Designing a minibinder for a DUF3775 domain-containing protein

The target is a DUF3775 domain-containing protein from Legionellaceae.

Target sequence: MLNIEPHKIRDILNQIKCFQEKEDEYPKLTCEKDSLYVLSDPWYQSVLNKINTLPPDQQATLVALLYLGHGDFKKSEWTEAFAIAHDQLTNHIGQYLLSQPKVINYIENGLKILGFTN

Starting binder sequence: NSRHPTREELIRRAHILSMIVSEDPNFTQEEIRHILDLIEDFFENASDDEEERREQARALIDRIFEEFAEHLSDDPNLRRFLLDSLMAR

Here is the predicted structure of the unmutated complex.
Amino acid sequence: MLNIEPHKIRDILNQIKCFQEKEDEYPKLTCEKDSLYVLSDPWYQSVLNKINTLPPDQQATLVALLYLGHGDFKKSEWTEAFAIAHDQLTNHIGQYLLSQPKVINYIENGLKILGFTN
Amino acid sequence: NSRHPTREELIRRAHILSMIVSEDPNFTQEEIRHILDLIEDFFENASDDEEERREQARALIDRIFEEFAEHLSDDPNLRRFLLDSLMAR
Repeated sequence: MLNIEPHKIRDILNQIKCFQEKEDEYPKLTCEKDSLYVLSDPWYQSVLNKINTLPPDQQATLVALLYLGHGDFKKSEWTEAFAIAHDQLTNHIGQYLLSQPKVINYIENGLKILGFTN
Repeated sequence: NSRHPTREELIRRAHILSMIVSEDPNFTQEEIRHILDLIEDFFENASDDEEERREQARALIDRIFEEFAEHLSDDPNLRRFLLDSLMAR
């Protein structure tokens, strides 16, 4: 059904979660330096590379799951959500997904809506 | 009325910055810091009214693409993702 195995999606979400939990270790600096400091974190770069090296169809699946879990589309509109996500792809989907504060919750909810719960 | 941003806010701003500066490896450090300053100003001054905030986000995106046209092609998809990221709550 999905063009990417649900367990692979959950592995990506776990890596995002681990990165978010690691964030508590960053020192408080000036606003300028604090944001740039995050970009140099090897863990952050690893998560970005994992997402950005997925085949485009799989990247579109992640974005469409985000849309579905956010409530932009119903389950019956999955094909439309996927087509829109695929049409809109850029080279920076990892950055886009990580910029969404509730990305883990939304993608998990999208999986649940499609029937891929544990 | 300035406050220190939370760790989550700093990381979100870093992701938004990364979407822009990853378009061209030739962005200078001065340019990257300027874009980050613009992003920070948006979040510090964002309206509680959603329509006003969306207009502020569009204005930021227009300014970045205009100021950095030598680095950035006018890409409607990138603009859309930036808008979504700036507006996400």

No experiment stands behind the structures or binding outcomes here; all are computed predictions.

Q: The first step mutates the binder L to P at position 10, A to F at 14, M to K at 19 and I to V at 32. In helix 1, L10 contacts target D34 and S35, A14 nestles against S35, V38 and L39, and M19 lies on Q95 and Y96. I32, in helix 2, grazes target L36. Is this expected to enhance or reduce affinity?

A: It is expected to reduce it greatly, and no reliable bound structure emerges. Proline may distort the helix, and phenylalanine may crowd alanine's niche, but no single mutation can be blamed. The starting design remains the parent sequence, the best so far.

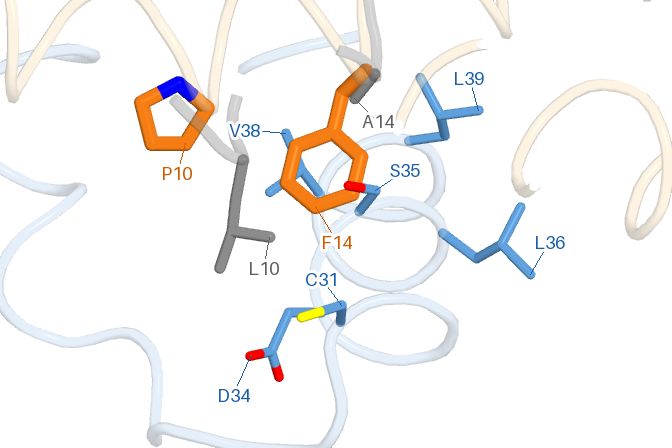
Positions 14 (A to F) and 10 (L to P), overlaid on the parent's pose near target D34, S35, V38 and L39, with old side chains gray, new ones orange and target residues blue. Here and below, any dashes link polar atoms that lie close in one sampled model; the discussion ignores those that don't recur across predictions.

Q: How would you describe the impact of H to V at position 15 with R to H at 80? Binder H15 hydrogen-bonds to target Y44 and the L98 backbone and touches S99. R80, in helix 4, rests on target Q88.

A: Strongly positive, most likely, and both mutations enter the parent sequence. V15 fits against target Y44, Q95, L98 and S99, while H80 stays on Q88. Binder S22 and D84 gain hydrogen bonds to target H92 and Y96. A smaller residue at 15 may let the helix settle better, though the two mutations share the credit.

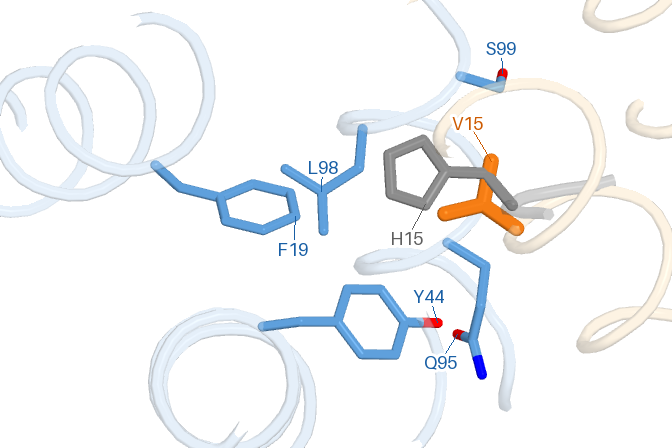
H to V at position 15, with target Y44, Q95, L98 and S99.

Q: Binder V15 now sits among target Y44, Q95, L98 and S99. Predict the consequence of V to T at position 15 for target engagement.

A: Probably weaker engagement, so valine stays. Threonine touches the same four residues, and those contacts do not explain the loss. One possibility is that its hydroxyl is partly buried without finding a hydrogen-bond partner.

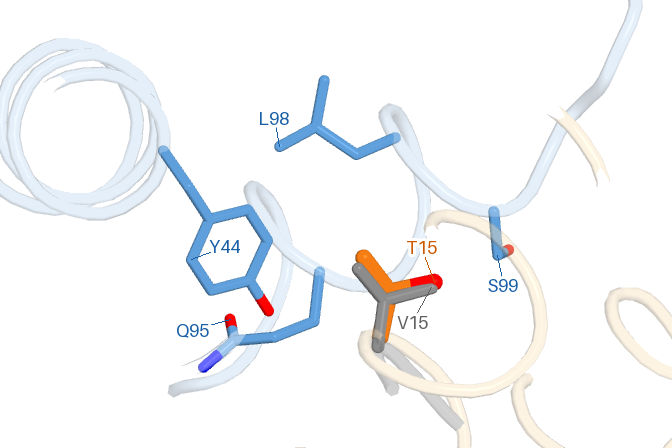
V to T at position 15, with target Y44, Q95, L98 and S99.

Q: Are R to A at position 7 and R to W at 33 expected to raise or lower affinity? Binder R7, in helix 1, bonds to the target's F19 backbone, touches E23 and pairs with D41. R33, in helix 2, forms a salt bridge with target D34.

A: They are expected to do neither, and are not kept. A7 touches target L29 and W33 lies against K33. Both salt bridges vanish, so they may be worth little, or the new packing may compensate.

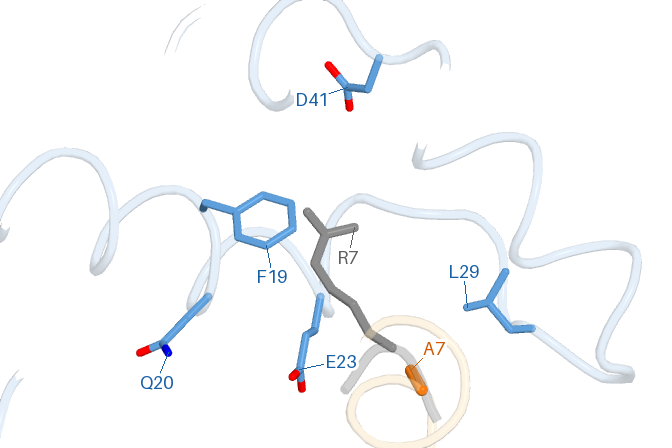
R to A at position 7, with target F19, E23, L29 and D41.

Q: In helix 4, binder N77 hydrogen-bonds to the target's D87 backbone and touches Q88, while S85 hydrogen-bonds to S99. What impact would N to Q at position 77 and S to Q at 85 have on binding?

A: A very negative one, most likely; the model cannot place this variant reliably, and it is dropped. Both side chains stay polar but grow longer, which may overshoot partners that the short ones reach.

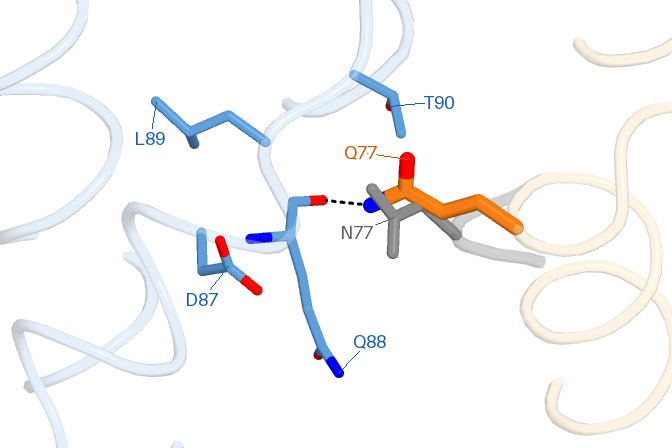
N to Q at position 77, with target D87, Q88, L89 and T90.

Q: The next step changes M to D at position 19, S to L at 85, A to K at 88 and R to Q at 89. Binder M19 lies on target H92 and Q95, and S85 bonds to S99. In the terminal loop, A88 touches target Q100 and R89 skims P101, K102 and Y106. What happens to engagement?

A: It probably becomes much weaker, with no dependable pose, so the parent sequence stands. Aspartate puts a charge where methionine supplies nonpolar packing, and leucine cannot make serine's side-chain hydrogen bond. Either could contribute.

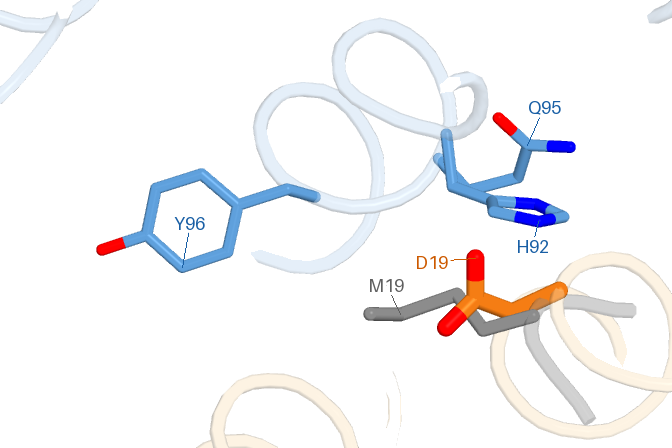
M to D at position 19, with target H92, Q95 and Y96.

Q: Binder F81, in helix 4, presses against target Q88, T90, I93 and Y96. Is F to M at position 81 expected to enhance or reduce affinity?

A: It is expected to enhance it, and is carried forward. M81 keeps T90, I93 and Y96 and trades Q88 for L89. Binder N77 gains a hydrogen bond to the target's L89 backbone, and the backbone of M19 replaces S22 in bonding to target H92. A flexible hydrophobic chain may fit this patch better than a rigid ring.

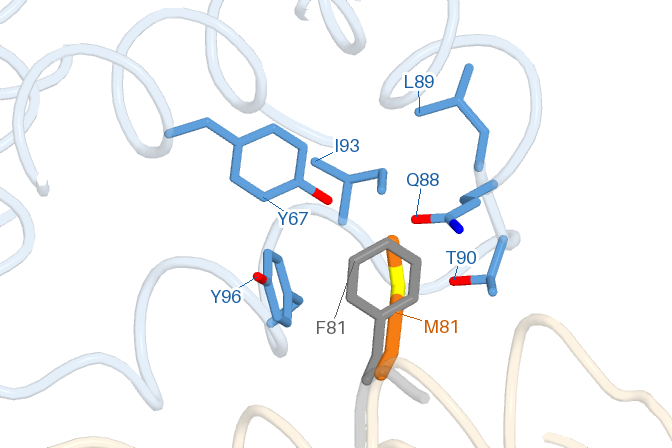
F to M at position 81, with target L89, T90, I93 and Y96.

Q: How would you describe the impact of L to K at position 10? Binder L10 touches target K33 and D34, and its backbone bonds to S35.

A: Negligible, most likely, so leucine stays. K10 turns toward target T30 and Y37 and forms no salt bridge, although binder R7 gains one with target D24. The old and new contacts seem roughly equivalent.

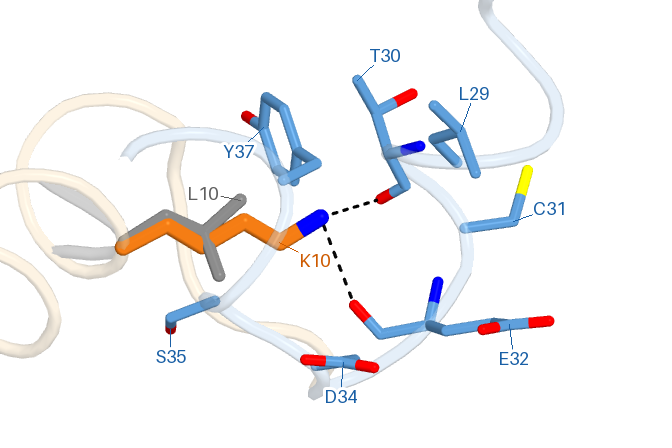
L to K at position 10, with target T30, D34, S35 and Y37.

Q: Predict the consequence of L to F at position 10, V to A at 15, S to I at 18 and R to A at 33. Binder L10 contacts target K33, D34 and S35; V15 contacts Y44, Q95, L98 and S99; S18, in helix 1, hydrogen-bonds to Y44 and Q95; and R33 pairs with D34.

A: Probably weaker engagement, and none is kept. F10 shifts onto target L29, S35 and V38, A15 loses Y44, and A33 has no lasting partner. I18 touches target L39, Y44 and Q95 but cannot replace serine's hydrogen bonds. The added greasy contact may not repay what is lost.

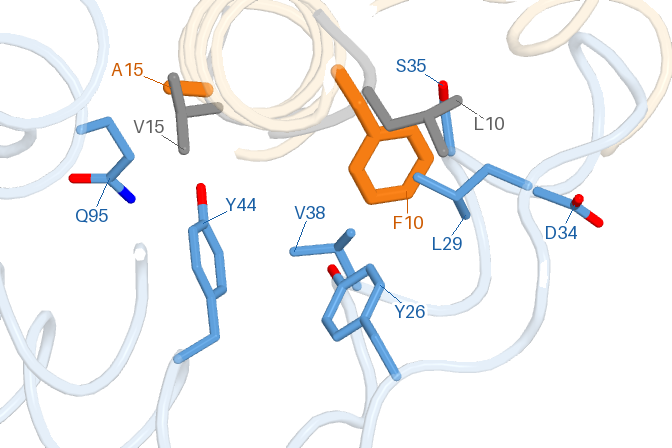
Positions 10 (L to F) and 15 (V to A), with target L29, S35, V38, Y44 and Q95.

Q: Binder R12, in helix 1, rests on target P101, and L78, in helix 4, brushes T90 and H92. Should R to K at position 12 with L to Y at 78 raise or lower predicted affinity?

A: Neither is expected, and the parent sequence is unchanged. K12 bonds to the target's S99 backbone and Y78 meets H92. Binder S22 regains its bond to target H92, but M19, N77 and H80 each lose a hydrogen bond, so the changes may cancel.

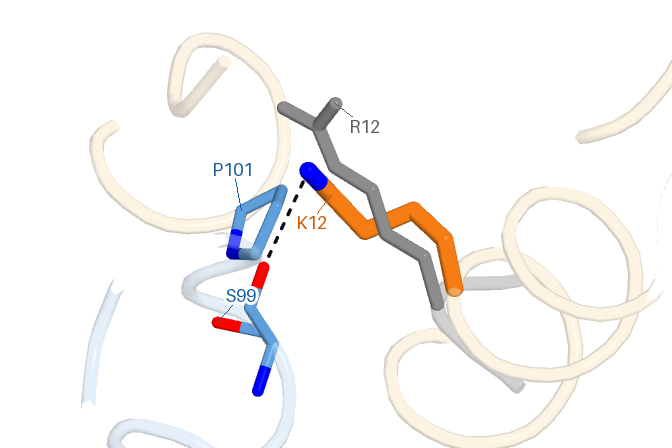
R to K at position 12, with target S99 and P101.

Q: Binder R13, in helix 1, only grazes target S35. What is the impact of R to H at position 13?

A: Most likely negligible, and arginine stays. Histidine is just as marginal against S35, suggesting that this position contributes little.

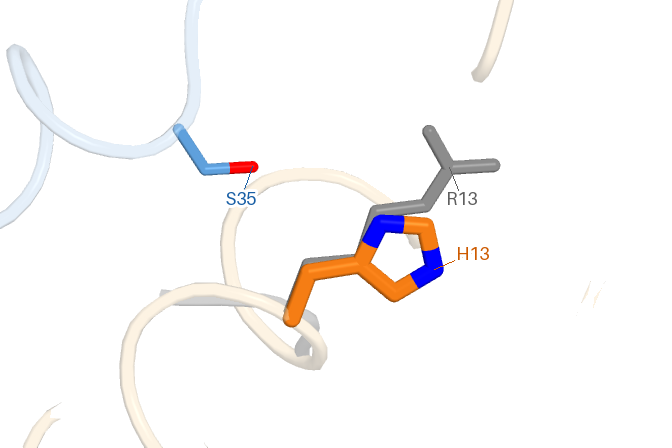
R to H at position 13, with target S35.

Q: This step combines L to K at position 10, R to Q at 12, V to S at 15 and R to E at 33. Binder L10 contacts target K33, D34 and S35; R12 touches P101; V15 sits among Y44, Q95, L98 and S99; and R33 pairs with D34. What follows for engagement?

A: It is probably stronger, and all four join the parent sequence. K10 now forms salt bridges with target D24 and D34, Q12 touches S99 and P101, and S15 hydrogen-bonds to Y44, a bond that threonine does not make. E33 lies against target K33 and L36, and binder D37 gains a salt bridge with K33. Better charge matching is a plausible reason: glutamate at 33 may suit the target's lysine while leaving D34 to K10. Since K10 alone is predicted to be neutral, any benefit from it seems to depend on the other mutations.

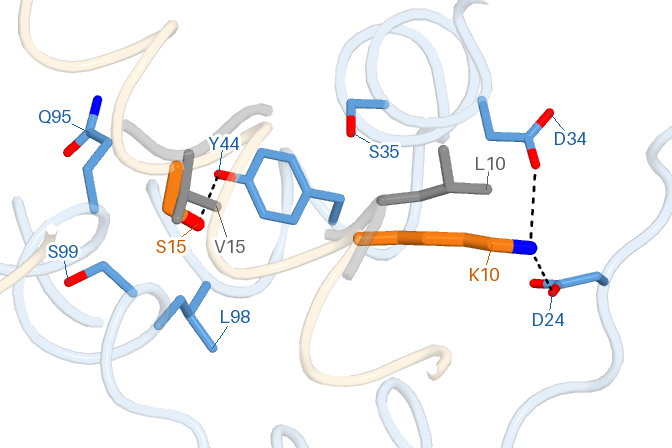
Positions 10 (L to K) and 15 (V to S), with target D24, D34, Y44, Q95, L98 and S99.

Q: Consider P to L at position 5, S to H at 15, H to R at 34 and S to G at 73. Binder S15 bonds to target Y44 and touches Q95, L98 and S99. Loop residues P5 and S73, and H34 in helix 2, have no consistent target contact. Is the set expected to enhance or reduce affinity?

A: It is expected to reduce it sharply, and is discarded. H15 bonds to target E23 and Y44, while the other three remain off the interface. Binder R7 and I11 lose their hold on target F19, and K10 loses its bond to S35. The larger residue may displace helix 1, though the other mutations could also alter the binder's shape.

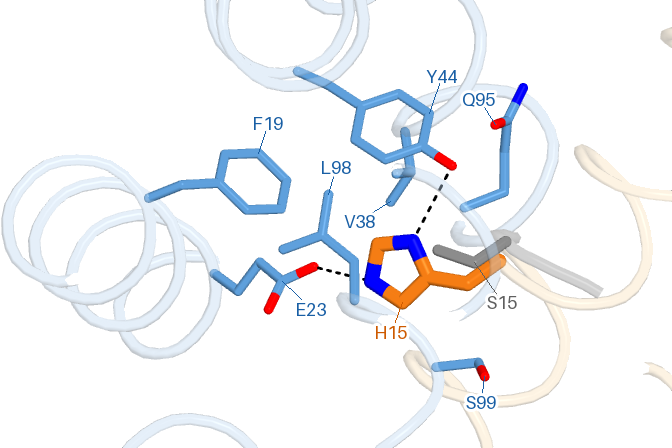
S to H at position 15, with target F19, E23, Y44, L98 and S99.

Q: How would you describe the impact of P to L at position 5 with S to R at 15? Again, binder P5 is off the interface and S15 bonds to target Y44.

A: Strongly negative, most likely, so neither is kept. R15 pairs with target E23 and bonds to the L98 backbone, but leaves Y44, and the same F19 and S35 contacts disappear. Bulk at 15 is again a suspect. However, both steps also replace P5, so the lost proline could be responsible.

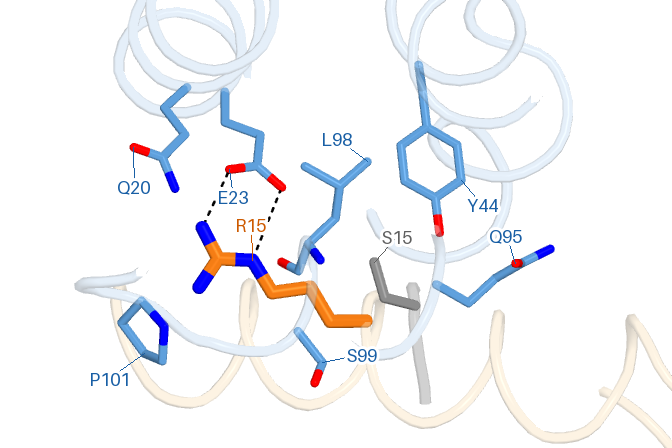
S to R at position 15, with target E23, Y44, L98 and S99.

Q: Binder Q12 lies against target S99 and P101. Predict the consequence of Q to R at position 12.

A: Probably no change in engagement, and glutamine stays. Arginine keeps both contacts and adds a bond to the S99 backbone. This reversal suggests that Q12 is not the main source of the earlier four-mutation gain.

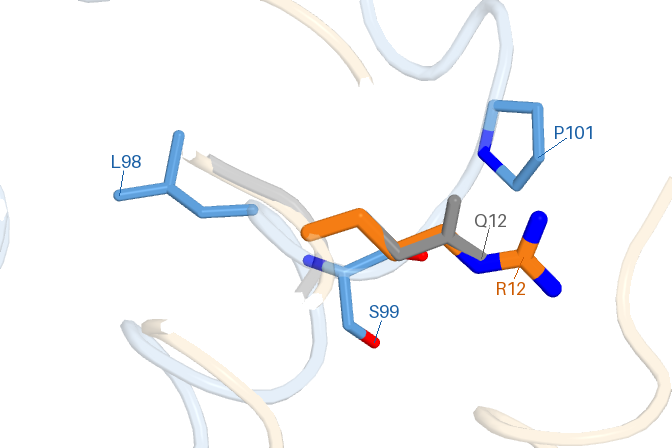
Q to R at position 12, with target L98, S99 and P101.

Q: Binder R89, the terminal residue, makes only glancing contact with target K102. Is R to K at position 89 expected to raise or lower affinity?

A: It is expected to do neither, and is not adopted. Lysine keeps the charge and merely skims target P101, K102 and Y106, probably too loosely to matter.

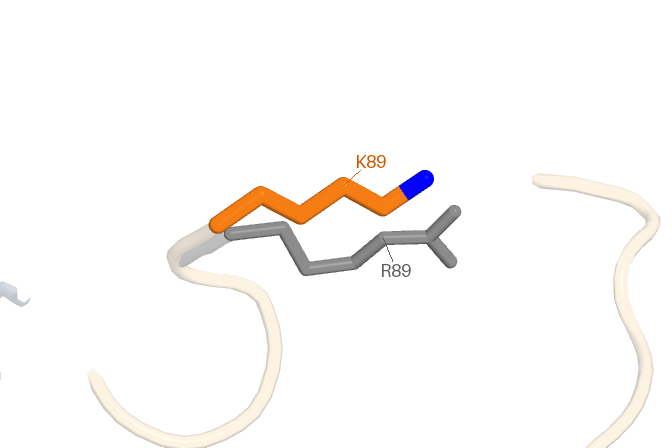
R to K at position 89, with no target residue near enough to draw.

The best design carries K10, Q12, S15, E33, H80 and M81. It is predicted to bind far better than the starting design, with a confidently modelled interface.

Final binder sequence: NSRHPTREEKIQRASILSMIVSEDPNFTQEEIEHILDLIEDFFENASDDEEERREQARALIDRIFEEFAEHLSDDPNLRHMLLDSLMAR

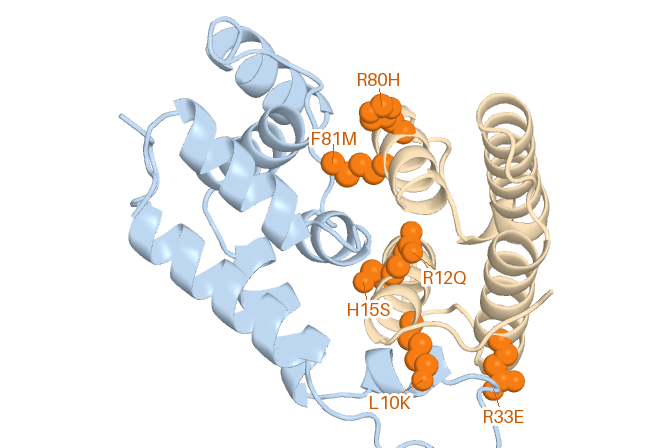
The final complex, with the target pale blue, the binder pale orange and side chains that differ from the start as orange spheres.

For this target, the predictions favor compact residues along the middle of binder helix 1: alanine at 14 against target S35, V38 and L39, and serine at 18 bonding to Q95. Position 15 does well with valine, or with serine bonding to target Y44 in the final combination. Smallness alone is not enough, since threonine fares worse than valine. Binder I11 and M19 supply nonpolar packing against target F19 and the H92, Q95 and Y96 patch, respectively.

In helix 4, the clearest single preference is methionine over phenylalanine at 81, against target L89, T90, I93 and Y96. Short polar residues at 77 and 85 flank it, bonding to the target's D87 and L89 backbone and to S99. The favored charge pattern puts binder R7 and K10 near target D24 and D34, and binder E33 and D37 near target K33. Positions 12, 13 and 89 tolerate the polar substitutions tried.

The predictions argue against proline at 10, bulk at 14 or 15, charge at 19, a greasy residue at 18, longer side chains at 77 and 85, and replacing P5. Each of these warnings comes from mutations made in groups, so each remains an inference.